The target is a stress-response A/B barrel domain-containing protein from Aspergillaceae. Its site spans a helical stretch, the following loop and strand, and a loop near the N-terminus.

Target sequence: MTIIHIVMFKFRPEVTEDHRDSIIQDLKAMKAMDCVKGHRLVVGGPSINTPPERSKGFQVTLLSFHENIAELQKYRDSDEHQSITRTRIFPHTEDLLRFDFEVAPEDEYMWSFHDQVVGK

Starting minibinder, 69 residues: GEFVVVGSNVVLESPSKDYAKEMREEFAKAYDKLFSDDDDIRVTFTVKEKNGKYYVIVTLLRRRRRRRR

All structures and binding outcomes here are computed, not measured. Each round mutates the parent sequence, the best binder so far.

Is binding preserved, improved, or reduced by mutating leucine 60 to methionine?

Prediction: Reduced. On the binder's third strand, either side chain rests against target Gln82, Ser83 and Arg86. Nearby, however, binder Arg62 loses its packing and salt bridge with target Asp77, which may explain the decline.

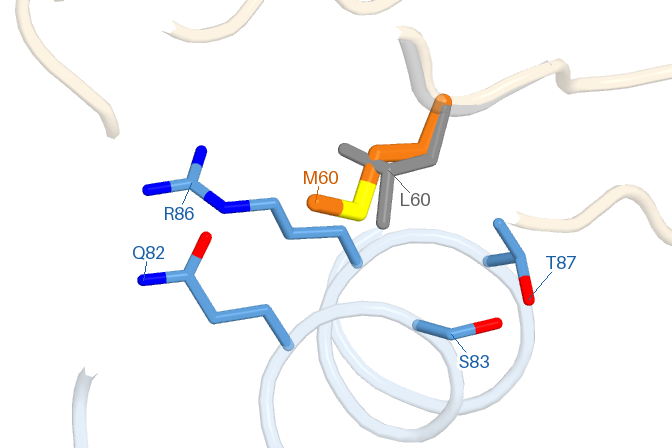
Leucine 60 to methionine near target Gln82, Ser83 and Arg86, with the old side chain gray, the new orange and target residues blue. The close-ups each come from a single predicted structure, whose polar contacts are dashed; the text follows the consensus of the predictions, so the two can differ.

Does the binder gain or lose affinity with phenylalanine 27 to lysine and leucine 34 to valine?

Prediction: It loses a great deal. The original helix residues cover target Pro91, Thr93 and Asp95. The variant cannot be placed reliably, so its contacts offer no explanation.

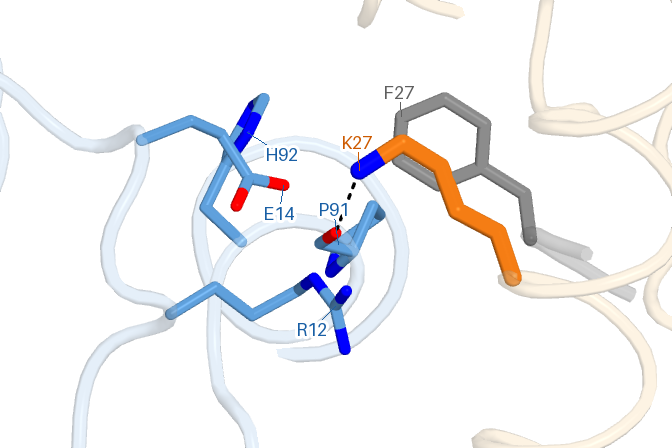
Phenylalanine 27 to lysine, with target Glu14, Pro91 and His92.

Would you expect alanine 30 to glutamate and phenylalanine 35 to alanine to destabilise the complex?

Prediction: No, it is likely stabilised. Binder Glu30 reaches target Arg12, which alanine only grazed. Shrinking loop residue 35 gives up packing against target Phe90, Thr93 and Leu96, but binder Leu34 takes over Phe90 and Leu96. Both mutations are kept.

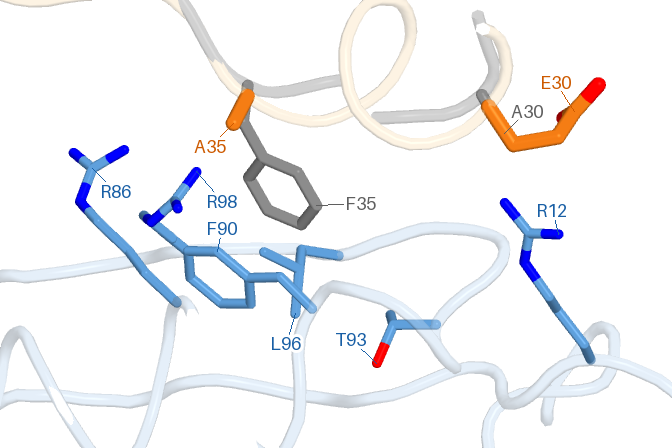
Alanine 30 to glutamate and phenylalanine 35 to alanine, with target Arg12, Phe90 and Leu96.

Do phenylalanine 27 to lysine and serine 36 to glutamate compromise binding?

Prediction: No, they improve it. Binder Lys27 retains packing against target Pro91, hydrogen-bonds to its backbone and forms a salt bridge with target Glu14. Loop residue 36 still only brushes target Arg86. Both mutations carry forward, their separate contributions unresolved.

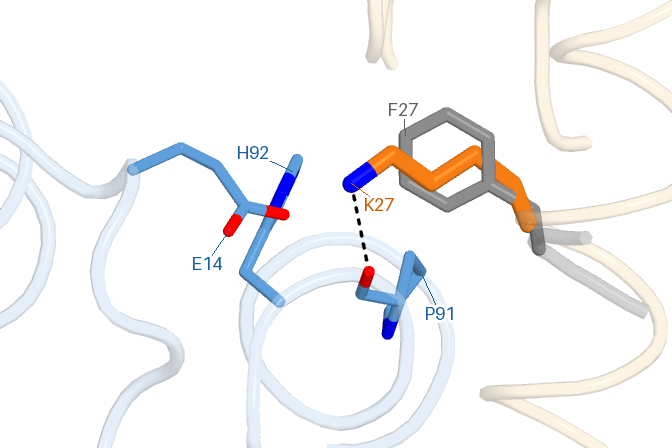
Phenylalanine 27 to lysine, with target Glu14, Pro91 and His92.

What happens to affinity with glutamate 30 to glutamine and arginine 62 to threonine?

Prediction: It falls. Binder Gln30 still touches target Arg12, but without a salt bridge. Binder Thr62 loses arginine's bridges to target Asp77 and Asp79 and its hydrogen bond to the Asp77 backbone. Lost charge pairing is a plausible cause.

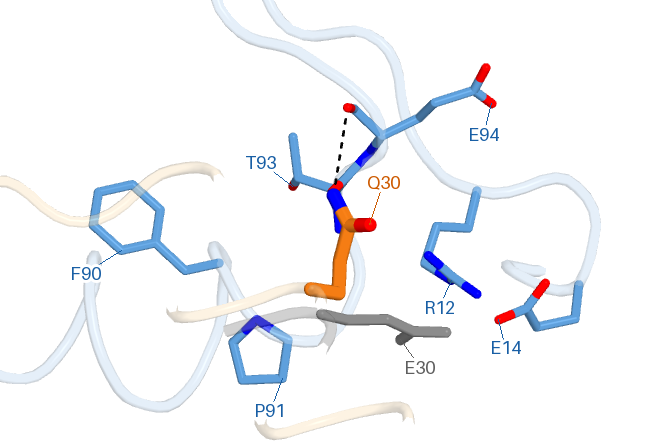
Glutamate 30 to glutamine, with target Arg12 and Glu14.

Briefly: leucine 34 to valine and binding?

Prediction: No appreciable effect. Valine keeps contact with target Phe90 and Thr93 and adds Asp95 and Leu96, without evident benefit. The parent sequence retains leucine.

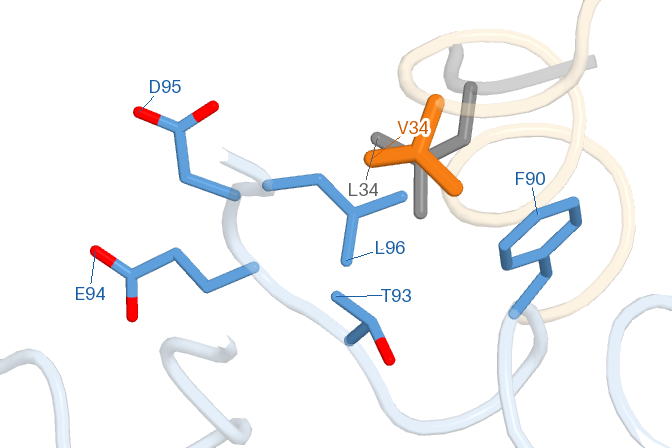
Leucine 34 to valine, with target Phe90, Thr93, Asp95 and Leu96.

Is binding preserved, improved, or reduced following tyrosine 31 to asparagine and leucine 34 to isoleucine?

Prediction: Greatly reduced. On the binder's helix, the shorter Asn31 loses tyrosine's hydrogen bond to target Arg86 and its packing against Arg86 and Phe90. Binder Ile34 adds contacts with target Leu96 and Arg98, apparently too little to compensate.

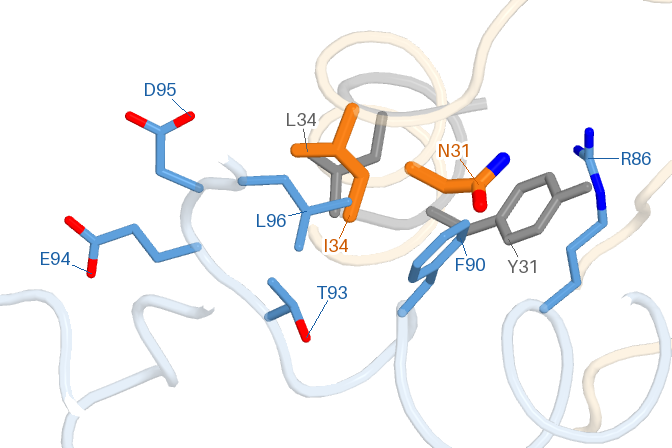
Tyrosine 31 to asparagine and leucine 34 to isoleucine, with target Arg86, Phe90 and Leu96.

Is affinity gained or lost with serine 8 to tyrosine and leucine 60 to phenylalanine?

Prediction: Much is lost. In the parent sequence, Ser8 skims target Thr87, and Leu60 meets target Gln82 and Ser83. Aromatic rings on these strands might crowd the target's helix, but no dependable model of the complex emerges.

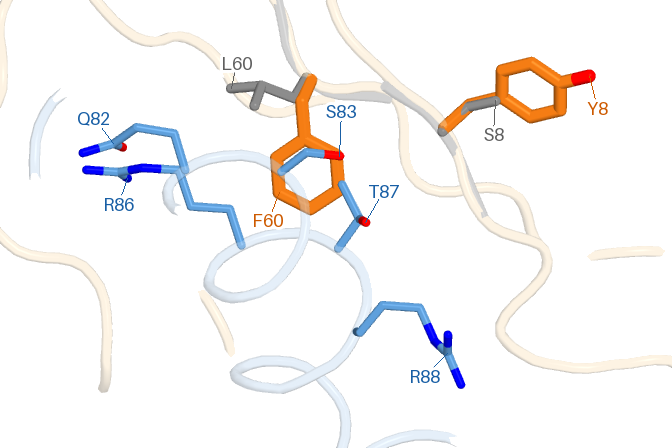
Serine 8 to tyrosine and leucine 60 to phenylalanine, overlaid on the parent's pose beside target Gln82, Ser83 and Thr87.

Would you expect glutamate 30 to tyrosine to destabilise the complex?

Prediction: No, it is likely stabilised. Tyrosine trades the salt bridge with target Arg12 for a hydrogen bond and adds packing against Pro91. Removing a negative charge beside target Glu14 probably helps too. Tyr30 joins the parent sequence.

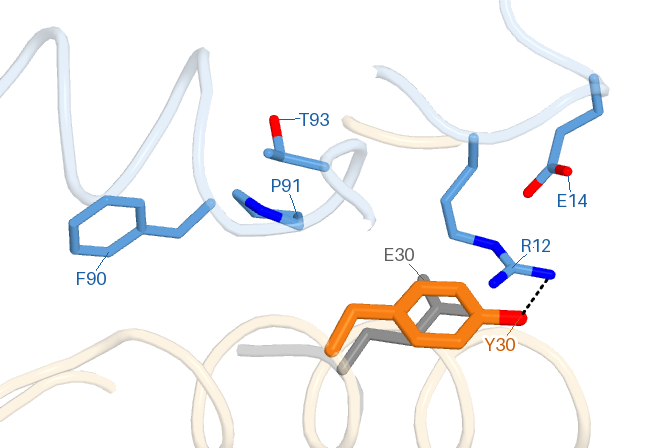
Glutamate 30 to tyrosine, with target Arg12, Glu14 and Pro91.

Do tyrosine 31 to phenylalanine and leucine 60 to methionine compromise binding?

Prediction: Yes, severely. Binder Phe31 keeps the ring's contacts but cannot hydrogen-bond to target Arg86. Binder Met60 spreads onto target Arg86 and Thr87, while binder Lys27 loses its hold on target Pro91 and His92.

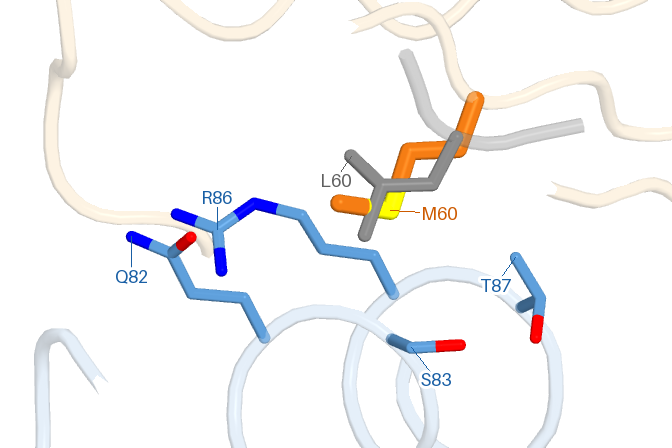
Leucine 60 to methionine, with target Gln82, Ser83, Arg86 and Thr87.

What happens to affinity on mutating glycine 7 to serine?

Prediction: It falls sharply. Glycine on the binder's first strand scarcely meets target Ser83 and Thr87. Serine hydrogen-bonds to Ser83, but the binder's helix loses contacts with target Glu14 and Pro91, suggesting that a side chain here disturbs the wider fit.

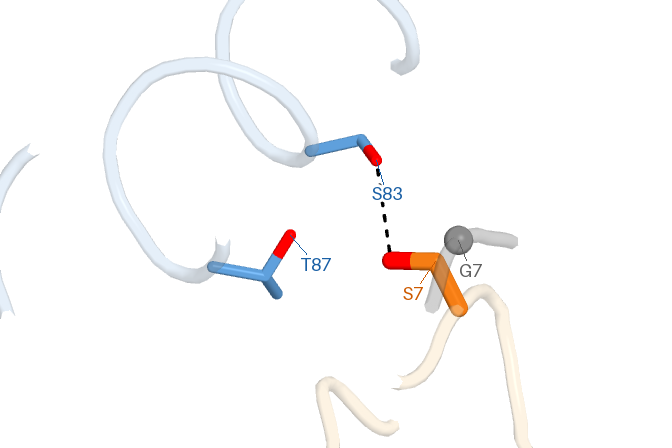
Glycine 7 to serine, with target Ser83 and Thr87.

Briefly: tyrosine 31 to phenylalanine alone, and binding?

Prediction: Strongly impaired. The ring still lies against target Arg86 and Phe90, but the hydrogen bond to Arg86 disappears, and binder Lys27 loses contacts with target Glu14 and Pro91. Only a hydroxyl is removed, so its bond probably anchors the helix.

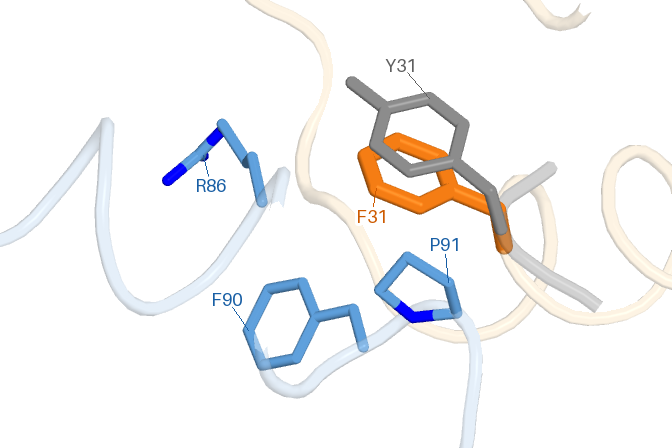
Tyrosine 31 to phenylalanine, with target Arg86 and Phe90.

Is binding preserved, improved, or reduced following tyrosine 31 to lysine and arginine 62 to leucine?

Prediction: Greatly reduced. Binder Lys31 finds no stable partner in place of target Arg86 and Phe90. Binder Leu62 touches target Gln82 instead of pairing with Asp77 and Asp79. The binder shifts, plausibly because both attachments are gone.

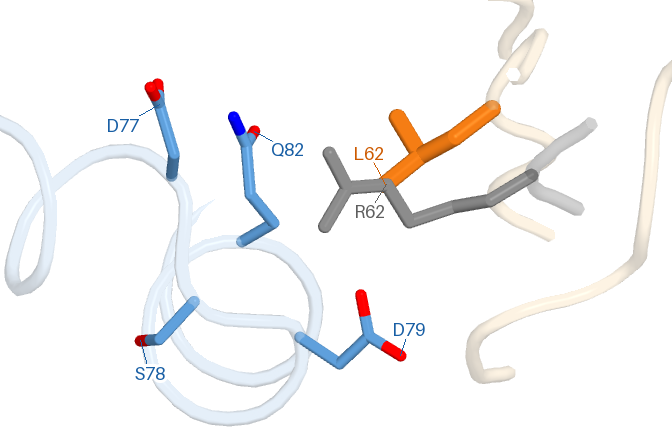
Arginine 62 to leucine, with target Asp77, Asp79 and Gln82.

Does the binder gain or lose affinity with glycine 7 to alanine and tyrosine 30 to aspartate?

Prediction: It loses affinity. Binder Ala7 presses against target Ser83, and binder Asp30 forms a salt bridge with target Arg12. These gains seem not to offset losing tyrosine's packing and the bridge from binder Lys27 to target Glu14.

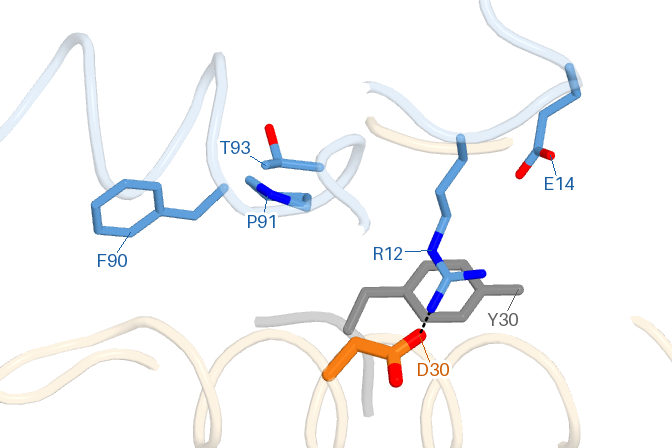
Tyrosine 30 to aspartate, with target Arg12, Glu14 and Pro91.

Would you expect leucine 34 to tyrosine and alanine 35 to serine to destabilise the complex?

Prediction: Yes, it is likely much less stable. Binder Tyr34 keeps leucine's partners and adds hydrogen bonds to target Glu94 and Asp95, while binder Ser35 loses alanine's packing against target Phe90. The contacts do not readily explain so large a drop.

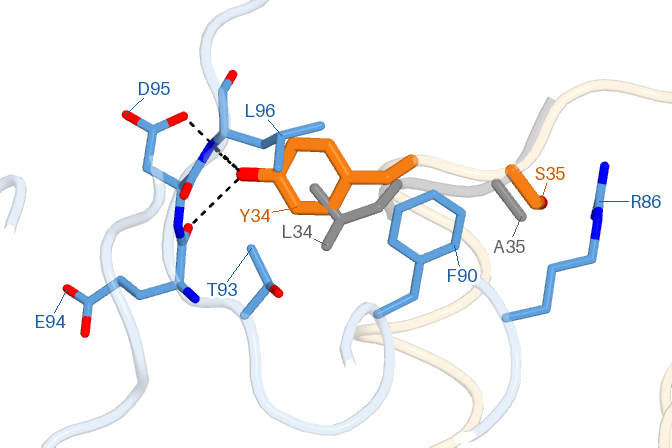
Leucine 34 to tyrosine and alanine 35 to serine, with target Phe90, Glu94 and Asp95.

Does leucine 34 to valine compromise binding relative to the current parent sequence?

Prediction: Yes, severely. Valine keeps target Phe90 but exchanges Thr93 and Asp95 for Leu96 and Arg98. Binder Lys27 loses its bridge to target Glu14 and approaches the like-charged Arg12. This mutation is neutral alongside binder Glu30, so its cost appears to depend on Tyr30, one helical turn away.

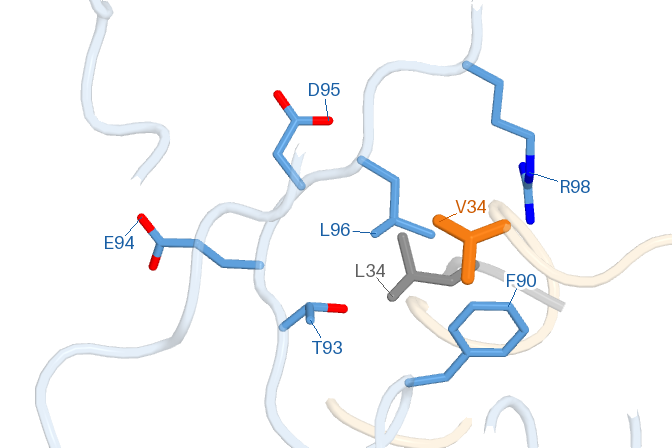
Leucine 34 to valine, with target Phe90, Leu96 and Arg98.

The best design comes from round nine and is predicted to bind far better than the start. It carries Lys27, Tyr30, Ala35 and Glu36.

Final sequence: GEFVVVGSNVVLESPSKDYAKEMREEKAKYYDKLAEDDDDIRVTFTVKEKNGKYYVIVTLLRRRRRRRR

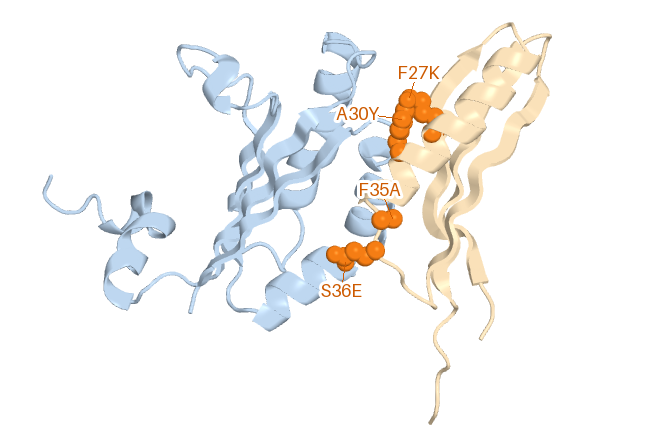
The final complex, with the target pale blue, the binder pale orange and side chains that differ from the start as orange spheres.

Against this target, the predictions favor a binder helix that combines packing with polar bonds. The clearest case is binder Tyr31, whose hydroxyl bonds to target Arg86. Tyrosine at 30 suits target Arg12 and Pro91, and lysine at 27 complements target Glu14, although it succeeds only in a design that also has Leu34 and other mutations. Leucine at 34 with a small alanine at 35 covers target Phe90.

On the binder's strands, the predictions favor glycine at 7, leucine at 60 and arginine at 62, the last facing target Asp77 and Asp79. Binder Val6, Asn9, Val11, Ile41, Val43, Phe45 and Val58 supply further contacts, though none is tested. The changes to avoid are replacing Tyr31, adding bulk against the target's helix and removing the charge at 62. An extra local contact often brings no predicted gain when established contacts elsewhere are lost.